The binder, a nanobody, covered a largely helical surface and an adjoining loop on a two-component transcriptional regulator from Acetobacteraceae. This surface combined a hydrophobic patch with acidic side chains and an arginine.

Target sequence: MPDRVSVLLVEDDFLIRACLAEFLQDQDLVVHEADSQAEALLHLDSTAPVSVVITDISLPDGDGRAVAQHARARRPTMPVIYISGYGDTVAREHDAFSRFISKPYSMRDVLDAVRALTQAAPARQ

Starting nanobody: QVQLQESGGGLVQPGGSLRLSCAASGFTVSSYPMSWVRQAPGEGREWVSVILSRSGRTYYVDSVKGRFTIARDNVKNTLYLLMDSLKSDDTAVYYCAKFSPDSPYIENWYWGQGTQVTVSS

Folding the sequences together gives this model.
């Protein structure tokens, strides 16, 4: 029973979020949308599976790095894709579970990052 | 090769109605998210409505909800904006915009030339 890759997409801009979610869904990904750090944490505290987190670094109520830290408290290897804007100061550390994408970005680059981070040896089912 | 041609603008009194059309070529309107965007004199561009390709769901900015309807006709390959109960604040150039997979930012989508809507008593 192969599970579909599930994405938690954390993006406060409605149009960007709706369009990126539709693009990823067209690629057979399950997408859970959050418009804030608070909503993202609610999804992460639920039992719904999350294969990868995509988050803006700058969020209206917080920080995408705090979202990542919360996700990794439960699963230390949780893959995270950070979307950084112009002017974000981000210390970038090499990490097998992290990708950083600068704005402006193509949605293909986001998809490639999802695939790179979720490709692994077959999971035990 | 993507071309978008807006039409249907004009001068109308407050409370009036207009239908804008966006004739598309080089792509199928149902295959991509499409938007109507407006720019009032001296203002930035503001999206007013979006229709998504996969779900067909429609979205509106609060100031036009209940007054504007976005629709598409796949036979004519045309996007429409039906505008009712027009107000002077709706005066703007209206643009049709087509989603670009290269950017989720609407300013980087494909845009038509625009059609002027003027609401004046």
């Amino acid at each position: 029973m192969p599970d579909r890759v599930s994405v938690l997409l954390v993006e406060d801009d409605f149009l960007i979020r709706a369009c990126l979610a539709e693009f990823l869904q067209d690629q057979d990904l399950v997408v859970h949308e959050a418009d804030s750090q608070a909503e993202a944490l609610l999804h992460l505290d639920s039992t719904a599976p999350v294969s990868v987190v995509i988050t803006d670094i700058s969020l209206p109520d917080g920080d995408g790095r705090a979202v990542a830290q919360h996700a990794r408290a439960r699963r230390p290897t949780m893959p995270v894709i950070y979307i950084s804007g112009y002017g974000d100061t981000v210390a970038r550390e090499h990490d097998a579970f992290s990708r950083f994408i600068s704005k402006p970005y193509s949605m293909r680059d986001v998809l490639d990052a999802v695939r790179a981070l979720t490709q692994a040896a077959p999971a035990r089912q | 090769q993507v071309q978008l041609q807006e039409s249907g603008g004009g001068l109308v009194q407050p409370g009036g109605s207009l239908r804008l059309s966006c004739a598309a070529s080089g792509f199928t309107v149902s295959s991509y998210p499409m938007s109507w965007v407006r720019q009032a004199p001296g203002e930035g561009r503001e999206w007013v409505s979006v229709i998504l390709s996969r779900s067909g769901r429609t979205y509106y900015v609060d100031s036009v909800k209940g007054r504007f309807t976005i629709a598409r006709d796949n036979v004519k390959n045309t996007l429409y904006l039906l505008m009712d109960s027009l107000k002077s604040d709706d005066t703007a150039v209206y643009y049709c915009a087509k989603f670009s997979p290269d950017s989720p930012y609407i300013e980087n989508w494909y845009w038509g030339q625009g059609t002027q809507v003027t609401v004046s008593s």

All structures and outcomes described here were computed, with binding judged at the predicted interface, and none was measured. Residues were numbered sequentially along each chain, not by an antibody scheme.

Initially, the nanobody's framework residue Trp47 rested on target Phe14 and Leu15. CDR2 faced target Glu22, Gln25 and Asp26, while CDR3 covered target Leu15, Ile16, Cys19 and much of the stretch from Lys103 to Arg108. Each design was made from, and compared with, the best sequence so far, called the template.

## Design 1: D102G and P104K

In CDR3, Asp102 formed a salt bridge with target Arg108, and Pro104 lay against target Ile16, Tyr105 and Met107. Swapped into the template, D102G and P104K severely impaired predicted binding. No reliable pose emerged. Losing either the charge pair or the rigid, nonpolar proline could have been responsible.

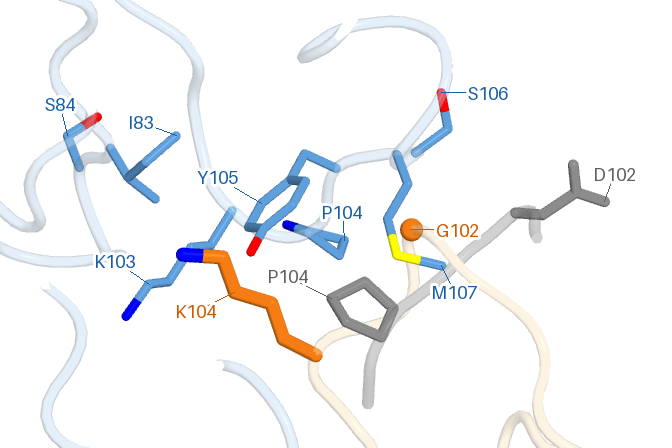
P104K and D102G overlaid on the template's pose near target Tyr105 and Met107, with old side chains gray, new ones orange and target residues blue. Only one of the repeated predictions is pictured each time, with dashes for its possible hydrogen bonds; the text follows the consensus of the predictions, so the two can differ.

## Design 2: S53Y and W109L

Ser53 in CDR2 hydrogen-bonded to target Glu22, and Trp109 in CDR3 covered target Leu15 and Cys19. Set against the template, the S53Y/W109L variant was inferior in modelled binding. Its placement was uncertain, and crowding by tyrosine could not be distinguished from loss of the broad tryptophan ring.

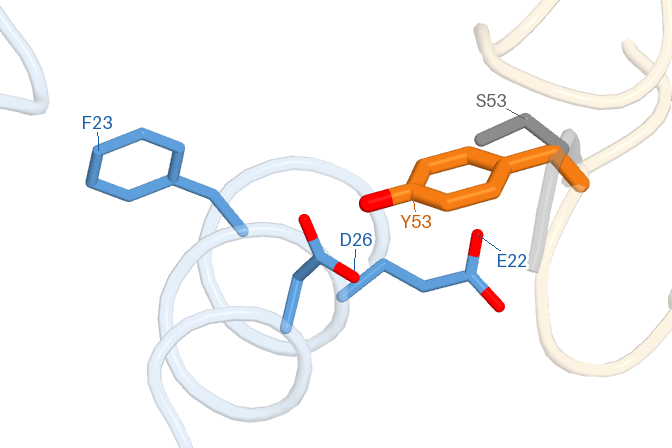
S53Y beside target Glu22, Phe23 and Asp26.

## Design 3: L52W and Y105V

Leu52 in CDR2 contacted target Glu22, while Tyr105 in CDR3 lay along target Ile16, Lys103, Pro104 and Tyr105. With L52W and Y105V in place, predicted binding fell sharply. The complex was poorly defined. Tryptophan may have been too large, or valine too short to span the target loop.

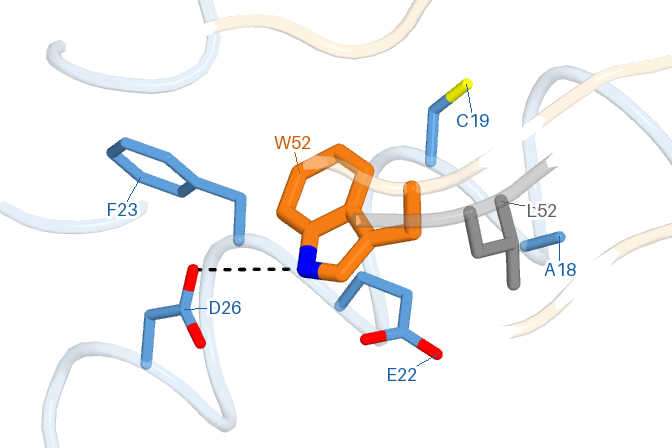
L52W near target Ala18, Cys19 and Glu22.

## Design 4: L52H

L52H alone replaced the binder leucine that leaned on target Glu22. The change pushed computed binding steeply downward. No dependable pose was found, suggesting that this site suited an aliphatic side chain better than a polar ring, despite the neighbouring acid.

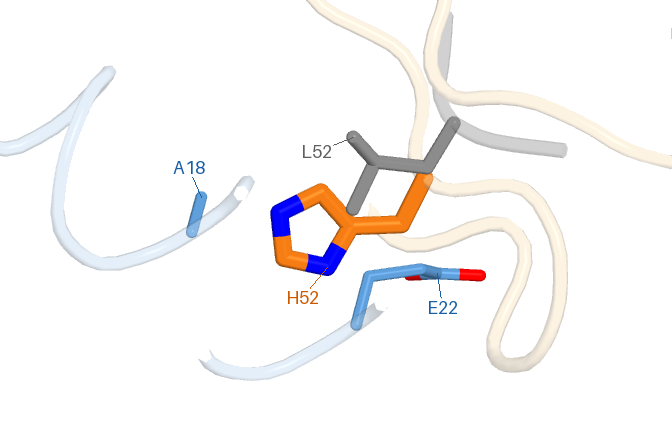
L52H with target Ala18 and Glu22.

## Design 5: R54E

Arg54 in CDR2 contacted target Gln25, formed a salt bridge with Asp26 and hydrogen-bonded through its backbone to Glu22. Introduced into the template, R54E greatly weakened predicted binding. The binder could not be placed reliably, plausibly because glutamate turned attraction to the two target acids into repulsion.

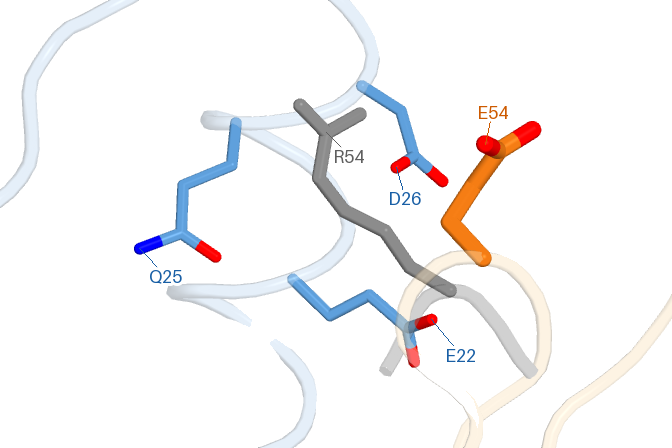
R54E facing target Glu22, Gln25 and Asp26.

## Design 6: S103I

Ser103 in CDR3 only grazed target Tyr105 and Met107. Compared with the template, the S103I variant was about equal in modelled binding and was not retained. Isoleucine brushed target Tyr105, and binder Asp102 gained a backbone hydrogen bond with target Met107. The added hydrophobic bulk apparently found little to cover.

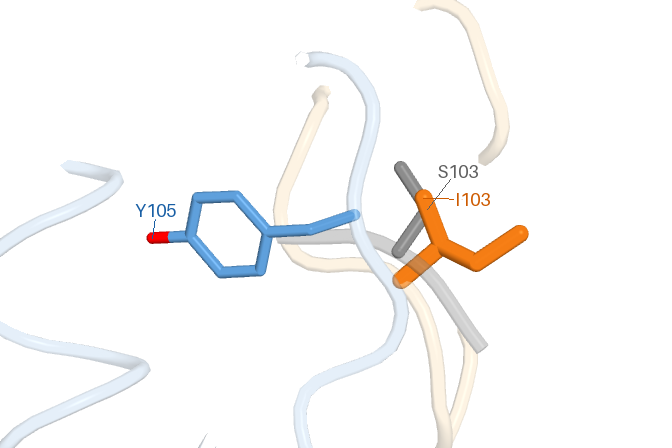
S103I next to target Tyr105.

## Design 7: S55R

The backbone of Ser55 in CDR2 hydrogen-bonded to target Glu22. With S55R in place, predicted binding stayed roughly level, and the template kept serine. Arginine made no persistent target contact, suggesting that the original bond was dispensable and that an unpaired positive charge added little.

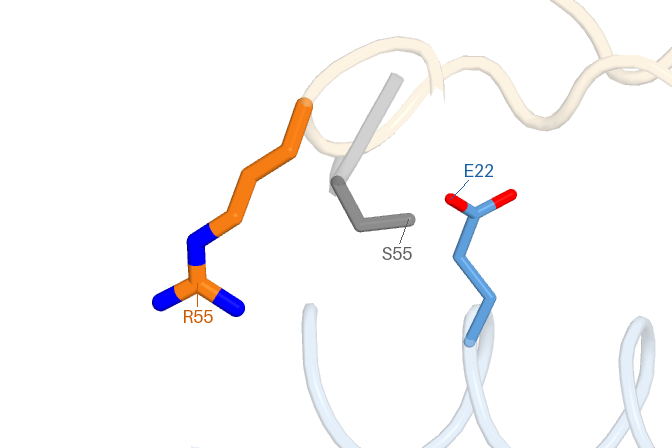
S55R near target Glu22.

## Design 8: F99I

Phe99 in CDR3 packed against target Cys19 and Met107. F99I pushed computed binding downward. Isoleucine retained only a marginal contact with Cys19, so its branched side chain was probably a poor substitute for the reach and flat shape of a ring.

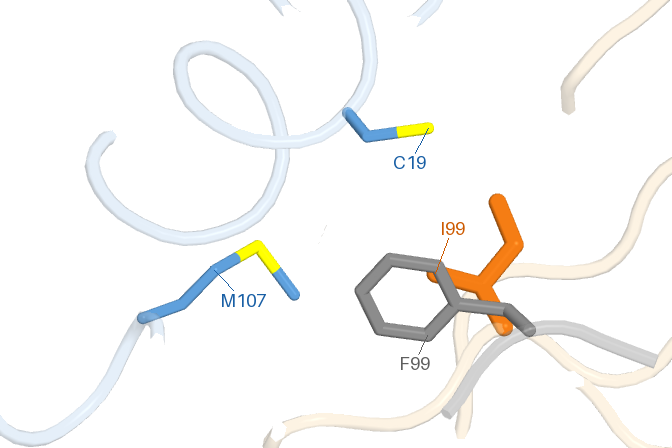
F99I with target Cys19 and Met107.

## Design 9: S100I

Ser100 in CDR3 scarcely reached target Met107. Placed in the template, S100I impaired predicted binding. The pose became uncertain, which so faint an original contact did not explain; isoleucine may have disturbed the shape of the loop.

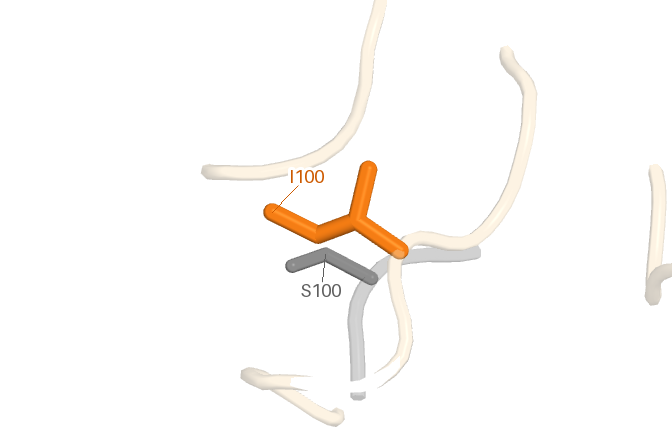
S100I, with no target residue close enough to be drawn.

## Design 10: P33S

Pro33 in CDR1 made glancing contact with target Cys19 and Glu22. Set against the template, the P33S variant was superior in modelled binding and became the new template. Ser33 hydrogen-bonded to Glu22, and the gain likely came from offering that carboxylate a donor, which proline lacks. Binder Asp102 also gained a backbone bond with target Met107, although binder Ile106 and Trp109 lost their packing against target Leu15 and Cys19, respectively.

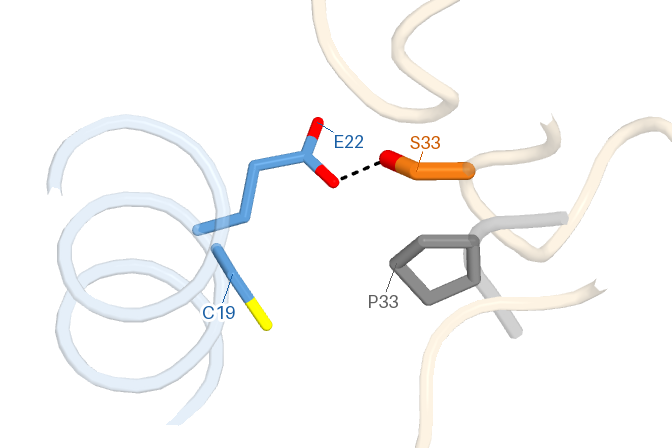
P33S beside target Cys19 and Glu22.

## Design 11: P104Y

Binder Pro104 now nestled among target Ile16, Cys19, Tyr105 and Met107. With P104Y in place, predicted binding fell steeply. No trustworthy pose remained. Tyrosine was probably too bulky for this hydrophobic site, and it also removed proline's restraint on the CDR3 backbone.

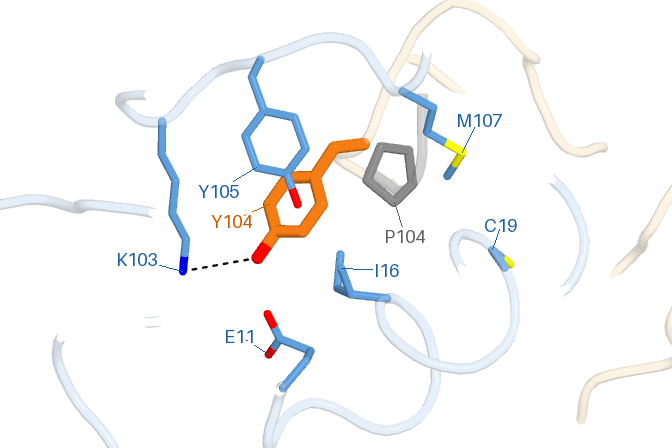
P104Y among target Ile16, Cys19, Tyr105 and Met107.

## Design 12: R54K and F99T

Binder Arg54 engaged target Glu22, Gln25 and Asp26, while binder Phe99 touched target Cys19. Together, R54K and F99T drove computed binding downward. Lysine kept the backbone bond to Glu22 and lay against Asp26, but lost the salt bridge and the Gln25 contacts, including a hydrogen bond to that residue's backbone. Threonine made no lasting contact. Either loss may have outweighed the contacts recovered by binder Ser55, Ile106 and Trp109.

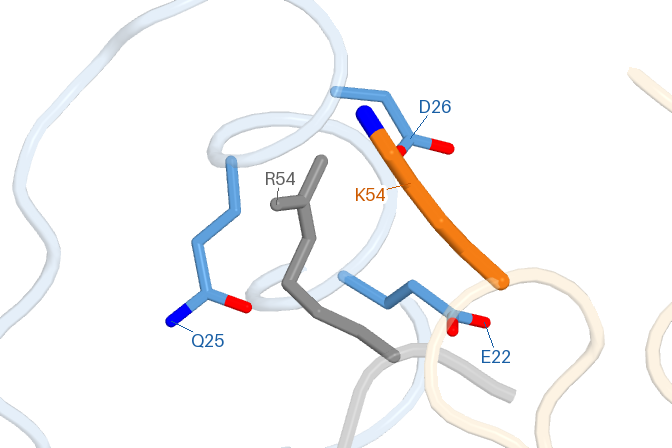
R54K facing target Glu22, Gln25 and Asp26.

## Design 13: R54Y and S103K

Binder Arg54 was paired with target Asp26, whereas binder Ser103 merely skimmed target Cys19 and Met107. Swapped into the template, R54Y and S103K severely reduced predicted binding. The pose was unresolved. Loss of the salt bridge was a plausible cause, although the lysine may have contributed.

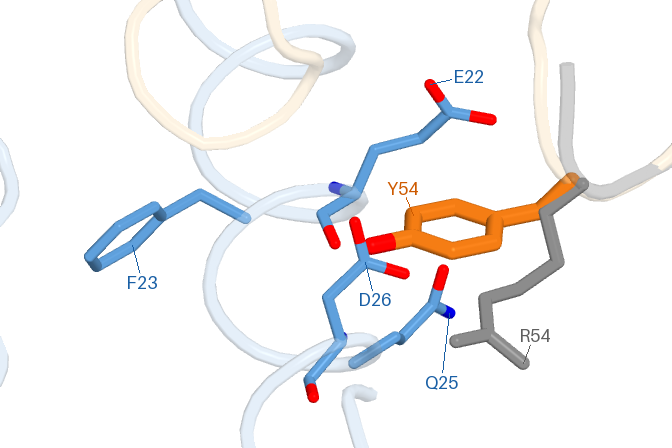
R54Y overlaid on the template's pose near target Glu22, Gln25 and Asp26.

## Design 14: S103W and Y105E

Binder Ser103 sat at the fringe of the interface, and binder Tyr105 covered target Ile16, Pro104 and Tyr105. Against the template, the S103W/Y105E variant proved far inferior in modelled binding. It adopted no clear pose. A carboxylate may have been ill suited to this largely nonpolar patch, or tryptophan may have crowded the loop.

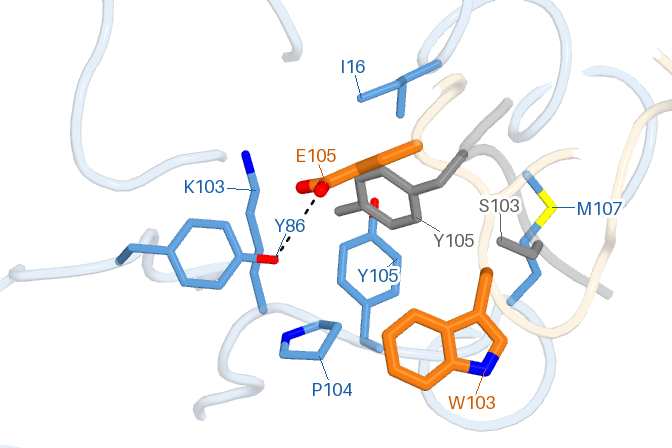
Y105E and S103W near target Ile16, Pro104, Tyr105 and Met107.

## Design 15: F99L and S103W

Binder Phe99 rested on target Cys19, which binder Ser103 touched only lightly. With F99L and S103W in place, predicted binding dropped sharply. The binder's position was again uncertain. Both the lost ring at 99 and the added bulk at 103 were possible causes, since neither change was tested alone.

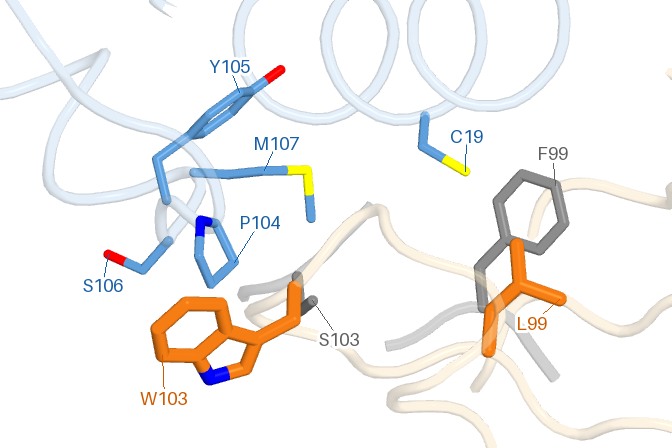
S103W and F99L near target Cys19, Tyr105 and Met107.

## Design 16: S53R and F99H

Binder Ser53 hydrogen-bonded to target Glu22, and binder Phe99 contacted target Cys19. S53R and F99H pushed computed binding upward, and both were carried into the template.

Arg53 bonded to Glu22 through its backbone and formed a salt bridge with target Asp26, while His99 only brushed target Leu15 and Cys19. Binder Arg54 gained packing against Glu22, and binder Asp102 gained packing and a salt bridge with target Arg108. A second arginine at the acidic patch offered a likely explanation, but the two changes were not separated.

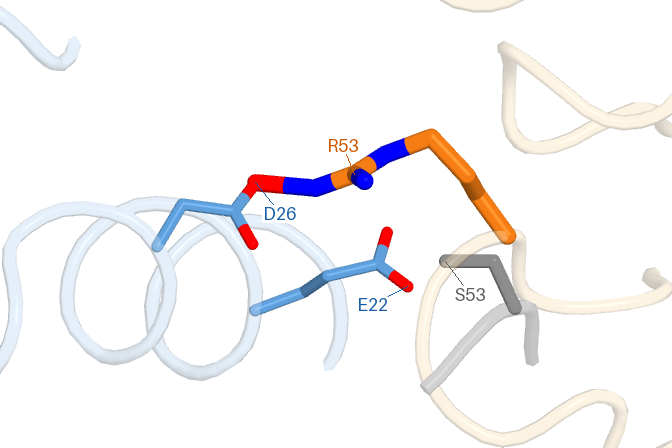
S53R beside target Glu22 and Asp26.

## Design 17: D102I and P104I

Binder Asp102 contacted target Ser106, bonded to the backbones of Met107 and Arg108, and paired with the Arg108 charge. Binder Pro104 lay against target Ile16, Cys19, Tyr105 and Met107. Introduced into the template, D102I and P104I greatly impaired predicted binding.

Ile102 kept only the backbone bond with Met107, and Ile104 lost Cys19. Binder Tyr105 left target Ile16 but bonded to the backbone of target Tyr105, and binder Tyr59 reached target Ala18. These gains apparently could not replace aspartate's polar interactions, proline's fit, or both.

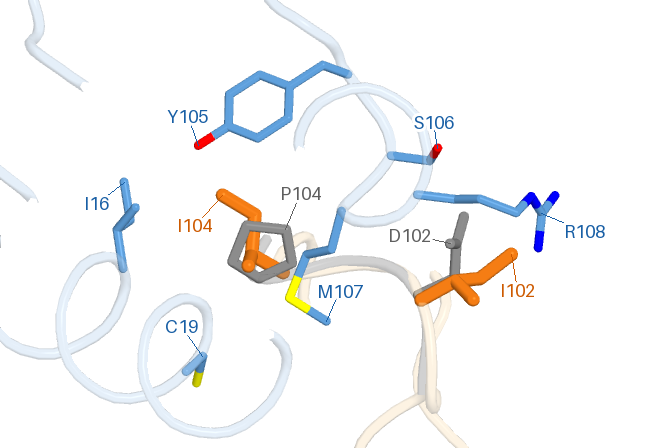
P104I and D102I with target Ile16, Cys19, Met107 and Arg108.

## Design 18: R53K and S103G

Binder Arg53 engaged target Glu22 and Asp26, while binder Ser103 grazed target Met107. Compared with the template, the R53K/S103G variant was far inferior in modelled binding. Lysine hardly reached either acid, glycine only skimmed target Tyr105 and Met107, and binder Asp102 lost its contacts with target Arg108. Lysine may have lacked arginine's reach and bonding geometry, or glycine may have loosened CDR3.

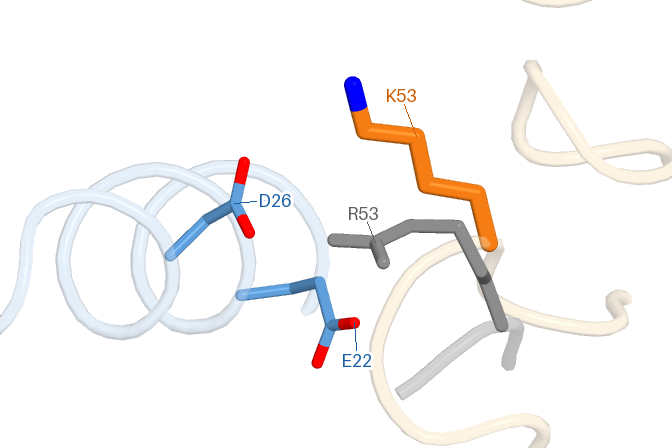
R53K near target Glu22 and Asp26.

## The resulting binder and the target's preferences

Design 16, carrying P33S, S53R and F99H, was the best overall. Its predicted binding was far better than that of the starting nanobody, although its interface was modelled with only moderate confidence.

Final nanobody: QVQLQESGGGLVQPGGSLRLSCAASGFTVSSYSMSWVRQAPGEGREWVSVILRRSGRTYYVDSVKGRFTIARDNVKNTLYLLMDSLKSDDTAVYYCAKHSPDSPYIENWYWGQGTQVTVSS

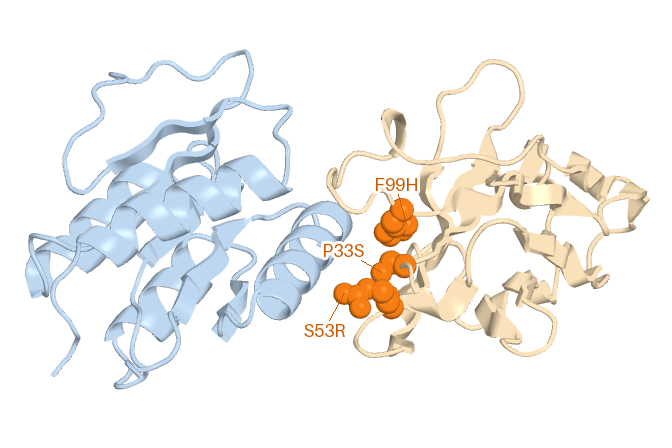
The final complex, with the target pale blue, the binder pale orange and side chains that differ from the start as orange spheres.

The predictions favored a binder that matched both charged regions of the site and covered the hydrophobic patch. Facing target Glu22 and Asp26, this meant a small hydrogen-bond donor at binder position 33, leucine at 52 and arginines at 53 and 54. Facing target Arg108, it meant aspartate at 102. Nonpolar coverage came from the binder's compact Pro104 and aromatic Tyr105 and Trp109, together with Trp47 and Tyr59, which were never varied. A flat ring, phenylalanine or histidine, appeared preferable at 99. The evidence for positions 53, 102, 105 and 109 came only from paired changes.

Single changes argued against an acid at binder position 54, histidine at 52, isoleucine at 99 or 100, and a bulky aromatic at 104. Paired changes suggested, less firmly, that lysine was no substitute for either arginine. Extra charge at 55 or hydrophobic bulk at 103 brought no predicted benefit, so the favored additions were polar side chains that directly reached a partner on the target.